Side-chain changes in a minibinder against exoribonuclease Rnm

The target is the 5'-3' exoribonuclease Rnm from Gammaproteobacteria, possibly just one domain of it. Its site combines a strand available for backbone pairing with neighboring loops and helices.

Target sequence: MRVGTLAITDHDTTAGIAAAREEISRSGLALNLIPGVEISTVWENHEIHIVGLNIDIAHPMMCDFLAQQTERRQQRARLIAERLDKAHIPGAWEGALRLADGGAVTRGHFARFLVECGKATTMADVFKKYLARGKTGYVPPQWCTIEQAIDVIHHSGGKAVLAHPGRYDLSAKWLKRLVAHFC

Starting binder, 92 residues: QRRRFEAELEADLFYGGRTYRYRFRVTPLRLGPLVIPGAEPRLISSSGSSSSDDDREPIVVTSRDPDELTYTVTAVFPDLPVLVSVTVPDDD

Structure prediction before any mutation:
């Protein structure tokens, strides 16, 4: 039997999974959906992502954990706006909030706002000039630890996987330390 | 509007004394209001001591990162120790 299998593992949220399940059921599509999440963590000043697969998206520990990550993301977003304001780019919070259109404010929304203000012509240039590490609007993330992410994934019945280890900008020595820590 | 979630990659998978070359076409998958990357593997060629027919169906893992404005599509073959990934801009 050939059944397509899809895992949805969006960053720090499972919000799209209920809608996807509903549509699969309604349309009769023969698609096996694996509920998942990609949890953002900080390890040794690096942002590391831990993927959870086959999680119980209704588990109280997972729901509470993701609410905390959402709050951490909103705190970071408010600090980004504050730093831009101090650098004589006011109105960034209100602009990003408008562009989010009821959703959570992200760095992407700040980037769109900065393009609207004429600070750069493209989103990529805005990230490079204002939002990347070392730039005016950069706020170091204060996500959870790798251990916390693994713990909540396991308590929700899922399996933890280290996301895309080759895409972290790490030397071979640092990558070996990361893998040893994860295991 | 740009064709969101379109990409193509080729990958070699080594297993059981054989080499399988796959083409993965990433195309939009619409699930009601949700549009996510889907992937469709197609065996291009194989080498080794066995038949060239292989209809393995991978698990497609998708992840969107609104802070980096990227999406990643990963094909996972459960019975092979191999992952194939593509990461592309998602700046819509």
């Amino acid at each position: 039997m050939r059944v397509g299998t899809l895992a949805i593992t969006d960053h720090d949220t499972t919000a799209g999974i209920a809608a996807a399940r509903e549509e699969i059921s309604r349309s009769g599509l023969a698609l096996n959906l694996i509920p998942g999440v990609e949890i953002s963590t900080v390890w040794e000043n690096h942002e590391i992502h831990i993927v959870g697969l086959n999680i119980d998206i209704a588990h109280p520990m997972m729901c509470d954990f993701l609410a905390q990550q959402t709050e951490r993301r909103q705190q970071r977003a408010r600090l980004i706006a504050e730093r831009l304001d101090k650098a004589h780019i006011p109105g960034a919070w209100e602009g990003a909030l408008r562009l989010a259109d009821g959703g959570a404010v992200t760095r992407g929304h700040f980037a769109r706002f900065l393009v609207e203000c004429g600070k750069a012509t493209t989103m990529a240039d805005v990230f490079k000039k204002y939002l990347a590490r070392g730039k005016t609007g950069y706020v170091p993330p204060q996500w959870c630890t790798i251990e916390q992410a693994i713990d909540v994934i396991h308590h929700s019945g899922g399996k933890a996987v280290l996301a895309h280890p080759g895409r972290y900008d790490l030397s071979a020595k640092w990558l070996k330390r990361l893998v040893a820590h994860f295991c | 509007q740009r064709r969101r979630f379109e990409a193509e990659l080729e990958a070699d998978l080594f297993y059981g004394g054989r080499t399988y070359r796959y083409r993965f076409r990433v195309t939009p998958l619409r699930l009601g209001p949700l549009v996510i990357p889907g992937a469709e593997p197609r065996l291009i060629s194989s080498s080794g001591s066995s038949s060239s027919d292989d209809d393995r169906e991978p698990i497609v893992v998708t992840s969107r990162d609104p802070d980096e404005l990227t999406y990643t599509v990963t094909a996972v073959f459960p019975d092979l120790p191999v992952l194939v990934s593509v990461t592309v801009p998602d700046d819509d």

All structures and effects on binding here are computed rather than measured, and they may be mistaken.

At the start, the binder's fourth strand pairs with target T5, A7 and T9. In the loop that follows, binder D67 and E68 form salt bridges with target R73 and R107, respectively. Each trial changes the running best, initially this starting binder.

Trial 1. The predicted grip of the L83A variant on the target tightens. In the binder's sixth strand, leucine makes no lasting contact, whereas alanine lightly meets target V161, L162, H164 and P165. Binder V76 also gains contact with target V161, and binder S63 a hydrogen bond to target T9. The smaller side chain may let the strand settle closer. L83A is carried forward.

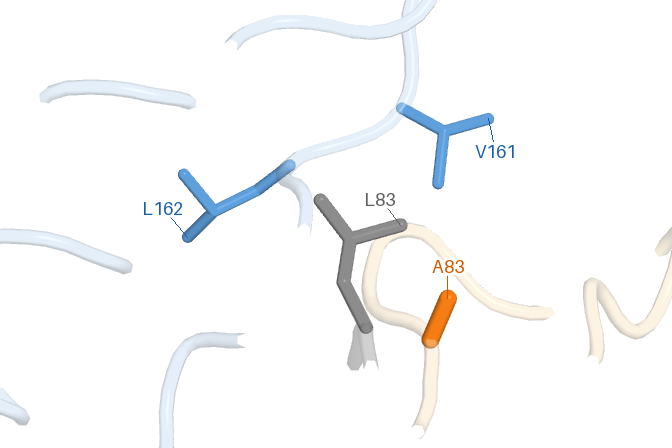
L83A near target V161 and L162, with the old binder laid onto the new pose, the old side chain gray, the new one orange and target residues blue. These views use one predicted model apiece and draw its polar contacts as dashes; the description keeps to bonds found in a majority of the models.

Trial 2. If S63Q is made, binding is likely to be far poorer. This fourth-strand serine hydrogen-bonds to target E38 and T9, including the T9 backbone. Glutamine rests against both but keeps only a bond to T9, and the backbone of binder R64 loses its bond to target D10. The longer side chain seems to misplace its polar end.

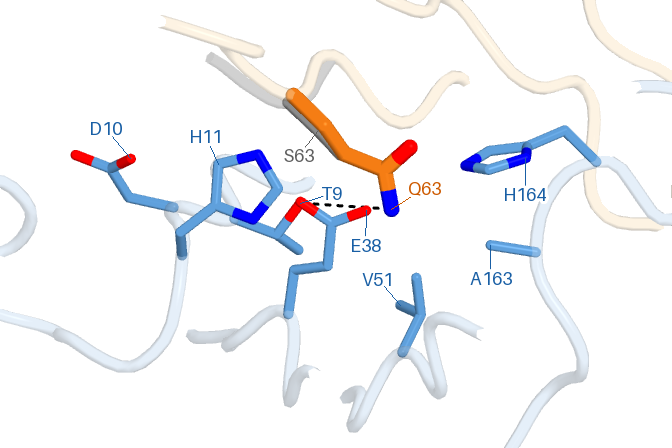
S63Q among target T9, D10, H11 and E38.

Trial 3. Relative to the running best, D65P is predicted to weaken the association greatly. Both residues lie against target H11 at the end of the binder's fourth strand, but the pose shifts, and binder S63, R64 and D67 lose hydrogen bonds to target T9, D10 and R107, respectively. Proline's ring may restrict the backbone in a way its neighbors cannot accommodate.

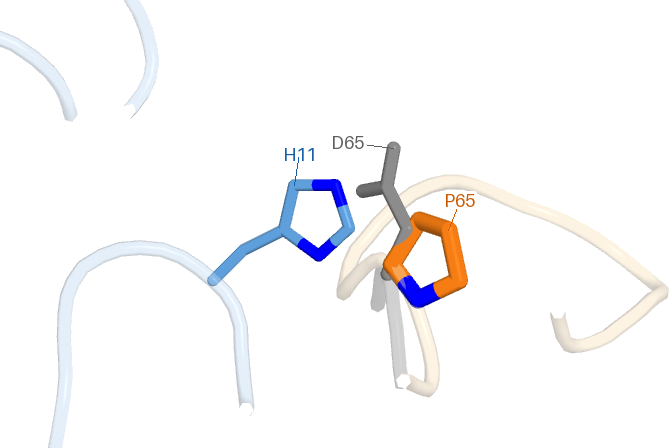
D65P beside target H11.

Trial 4. Introduced into this binder, F14N/A83I is a predicted setback for binding. First-strand F14 contacts target G166, while asparagine finds no stable partner. Isoleucine keeps alanine's light contacts, but binder V76 leaves target V161 and binder P78 loses a backbone hydrogen bond to target K159. The lost ring, the added bulk or both could be responsible.

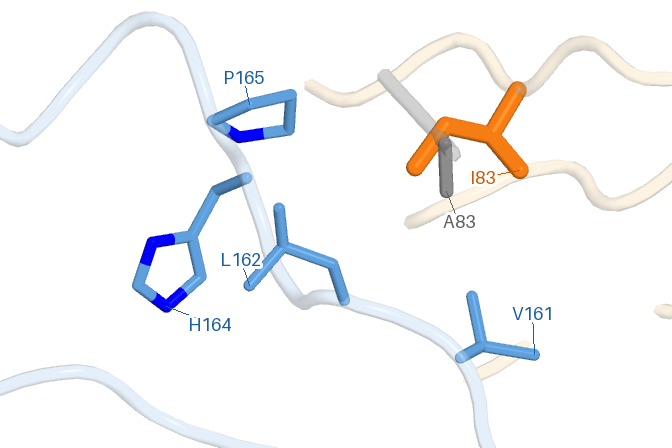
A83I with target V161, L162, H164 and P165.

Trial 5. Relative to the running best, S63H/L69Y is expected to bind far worse. Histidine meets target H11 and still bonds to target E38, but gives up serine's bonds to target T9. In the fifth strand, tyrosine keeps leucine's contact with target M123 but not G108. The result fits a need for serine at binder position 63, though the two changes cannot be separated.

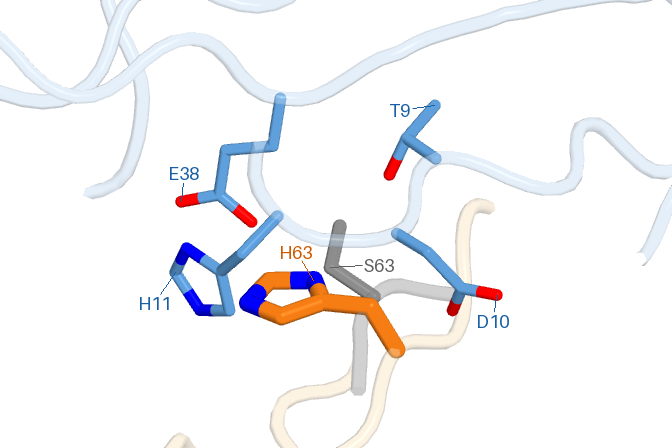
S63H with target T9, D10, H11 and E38.

Trial 6. The modelled grip of the G38T variant tightens. Glycine in the binder's third strand has no persistent contact, whereas threonine grazes target L6; binder S63 meanwhile loses a hydrogen bond to target T9. So faint a new contact explains little, and threonine's preference for strands may contribute. G38T joins L83A in the running best.

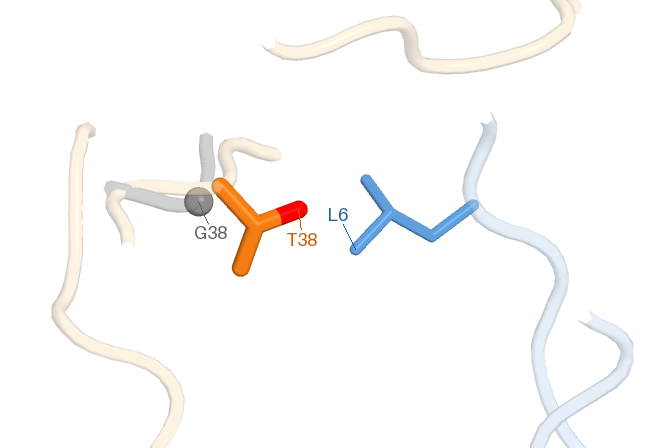
G38T beside target L6.

Trial 7. If T62M is made, binding is likely to be comparable. Methionine preserves this fourth-strand position's backbone pairing with target A7 and T9 and its contact with target I8, but loses target L6. New interactions, including a salt bridge from binder R64 to target D10, may compensate. The change is not kept.

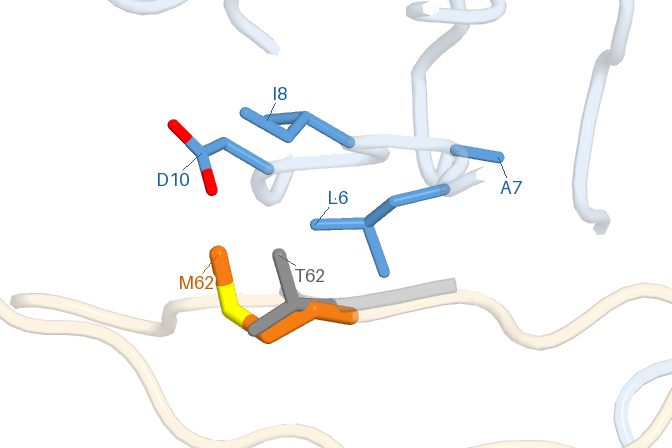
T62M with target L6, A7, I8 and D10.

Trial 8. Against the running best, L31H/L80D greatly weakens the computed association. Binder L31, in the second strand, skims target A20, E23, I24, L29 and L31; histidine instead meets target A15 in a shifted pose. At binder loop position 80, aspartate loses leucine's light touch on target K159. Both changes replace a hydrophobic side chain with a polar one, and either could cause the loss.

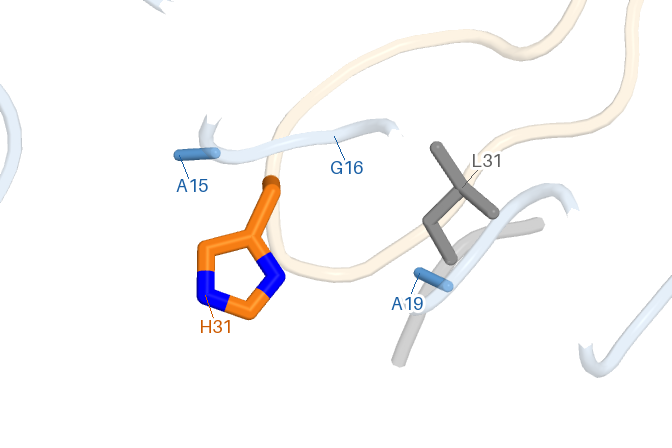
L31H near target A15, G16 and A19, with the old binder laid onto the new pose.

Trial 9. In this binder, D65G is a setback for predicted binding. Contact with target H11 becomes faint, binder T62 parts from target L6 and I8, and binder R64 loses its backbone bond to target D10. Glycine may leave this stretch too flexible, where proline may constrain it too much.

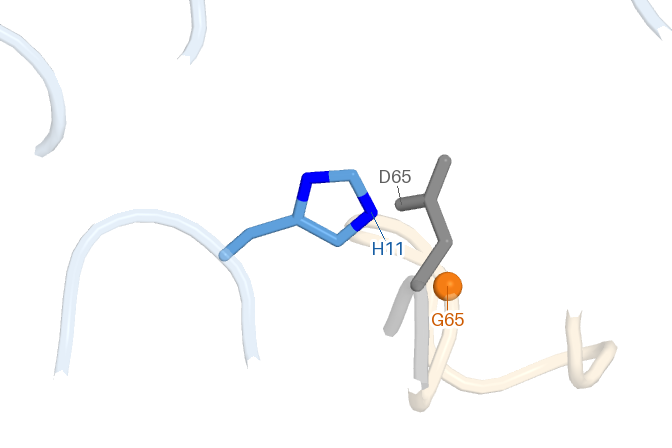
D65G beside target H11.

Trial 10. Relative to the running best, R64M is expected to bind about the same. Arginine and methionine make the same hydrogen bonds from the fourth strand to target D10 and H11. These use the binder's backbone, which probably explains why the side chain can change. Arginine stays.

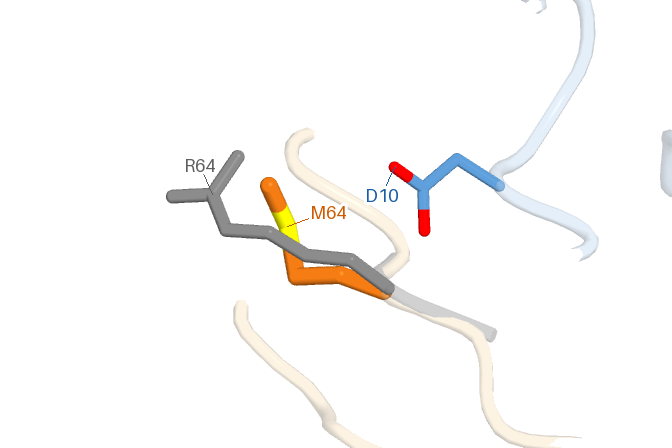
R64M beside target D10.

Trial 11. The predicted grip of the E68G variant loosens. Glycine removes the binder loop's salt bridge to target R107, and binder D65 and P66 lose contact with target H11 and T106, respectively. Glutamate plausibly supplies both a complementary charge and a steadier loop.

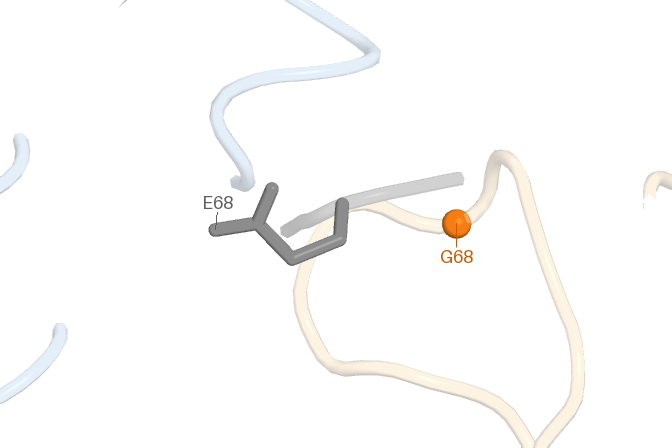
E68G, with the old binder laid onto the new pose and no target residue near enough to draw.

Trial 12. If D65Y is made, binding is likely to be much poorer. Tyrosine reaches beyond target H11 to H49, H164 and R167, yet binder T62 loses target L6 and I8, and binder R64 no longer pairs backbone to backbone with target H11. As with proline and glycine, the cost may lie in disturbing the rest of the strand.

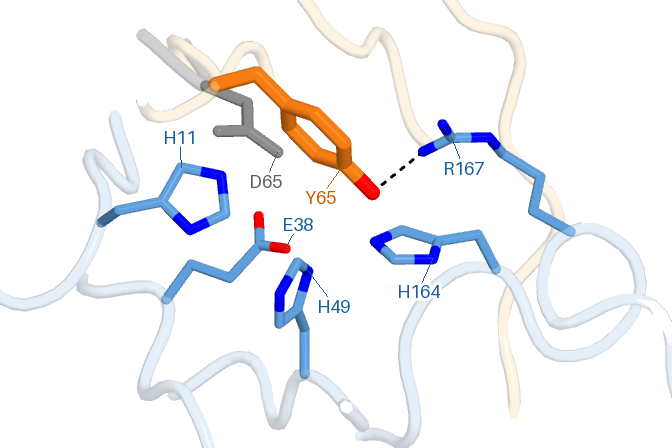
D65Y among target H11, E38, H49, H164 and R167.

Trial 13. Compared with the running best, T38Q leaves the modelled association about the same. Glutamine loses the light contact with target L6, while other contacts come and go. This suggests that replacing a flexible glycine matters more than touching L6. Threonine stays.

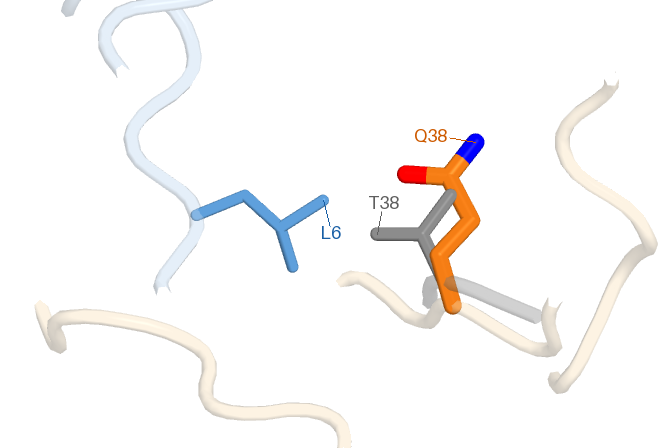
T38Q near target L6.

Trial 14. Introduced into this binder, V61A/T62V is a large improvement in predicted binding. In the fourth strand, alanine keeps contact with target T9 but drops A7. Valine retains threonine's backbone pairing and its packing against target L6 and I8, and adds a backbone bond to target T9. Binder F14 and I59 gain contact with target L175 and L53, respectively. Trading a hydroxyl for a methyl may suit the hydrophobic neighbors of position 62, but neither change is tested alone. Both are carried forward.

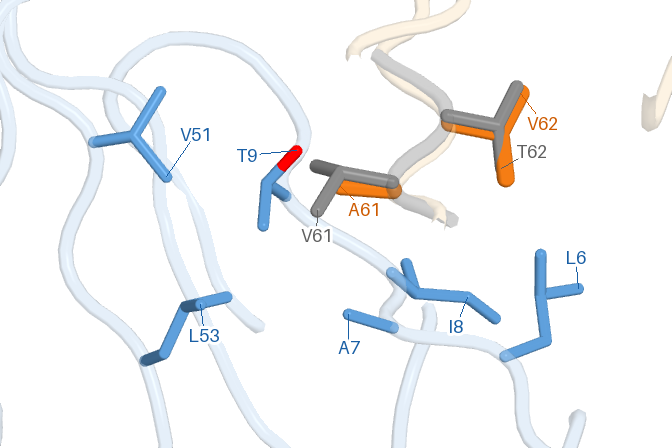
V61A/T62V with target L6, A7, I8, T9, V51 and L53.

Trial 15. The computed grip of the V60I variant neither tightens nor loosens appreciably. Both fourth-strand residues rest on target L6 and pair with the backbone of target A7, although binder V62 loses target I8. The extra carbon apparently adds nothing useful, and valine stays.

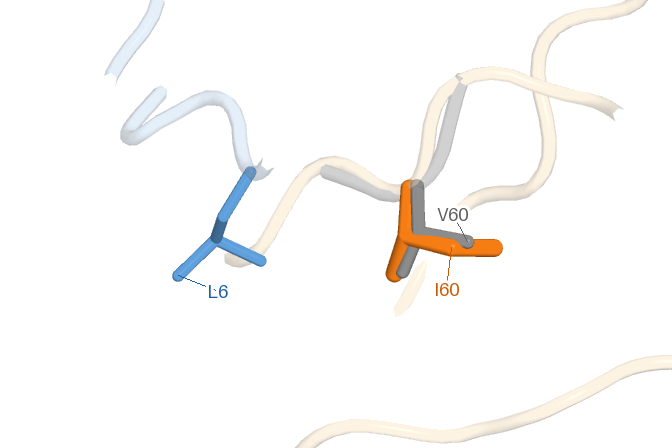
V60I beside target L6.

Trial 16. With G32Y, binding is likely to be comparable. The binder loop trades a backbone hydrogen bond to target E23 for packing against that residue, and binder L31 gains firmer contact with target I24. These effects may cancel. Glycine stays.

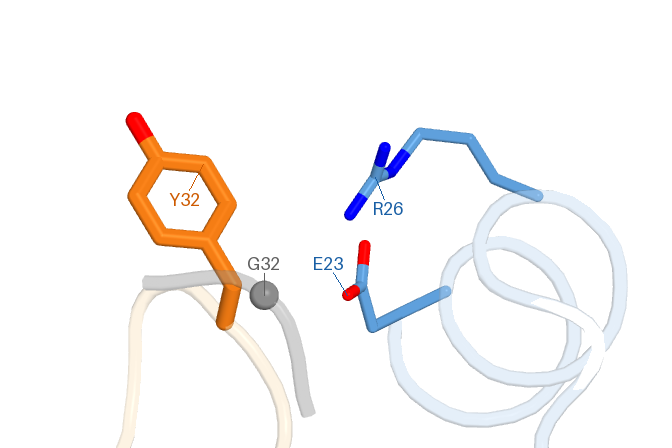
G32Y with target E23 and R26.

Trial 17. Relative to the running best, L31I hardly alters the predicted association. Leucine's scattered light contacts give way to isoleucine packing against target L31, while target E23 exchanges a hydrogen bond with binder G32 for contact with binder P33. Either hydrophobic shape seems acceptable, and leucine stays.

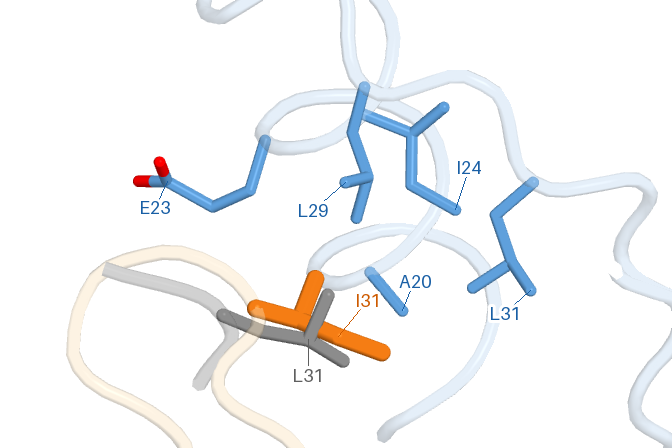
L31I with target A20, E23, I24, L29 and L31.

The best design overall carries G38T/V61A/T62V/L83A. It is predicted to bind far better than the start, with a confidently modelled interface.

Final sequence: QRRRFEAELEADLFYGGRTYRYRFRVTPLRLGPLVIPTAEPRLISSSGSSSSDDDREPIVAVSRDPDELTYTVTAVFPDLPVAVSVTVPDDD

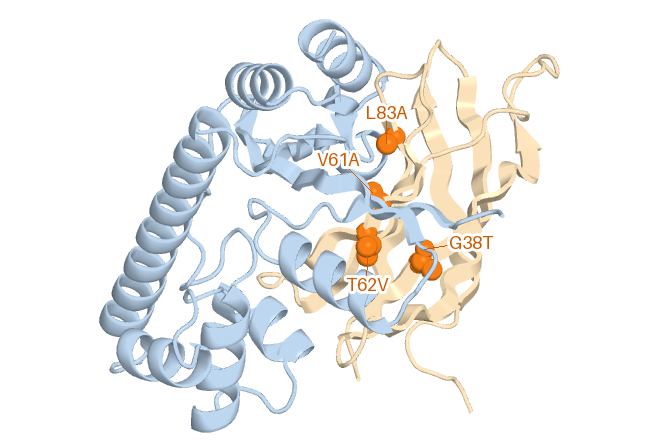
The final complex, with the target pale blue, the binder pale orange and side chains that differ from the start as orange spheres.

The predictions favor a binder whose positions 60 to 64 follow the target from L6 to H11, held largely by backbone hydrogen bonds. They favor valine or isoleucine at binder position 60, alanine at 61 together with valine at 62, serine at 63 for target T9 and E38, and aspartate at 65. Position 64 accepts arginine or methionine. The following loop is best left acidic, facing target R73 and R107, though only E68 is tested.

Elsewhere on the binder, the predictions favor a small alanine at 83 and threonine or glutamine over glycine at 38. Paired changes suggest, less firmly, keeping 14, 31 and 80 hydrophobic. The changes to avoid are larger side chains at 63, glycine at 68, and proline, glycine or tyrosine at 65, even when the replacement touches more of the target.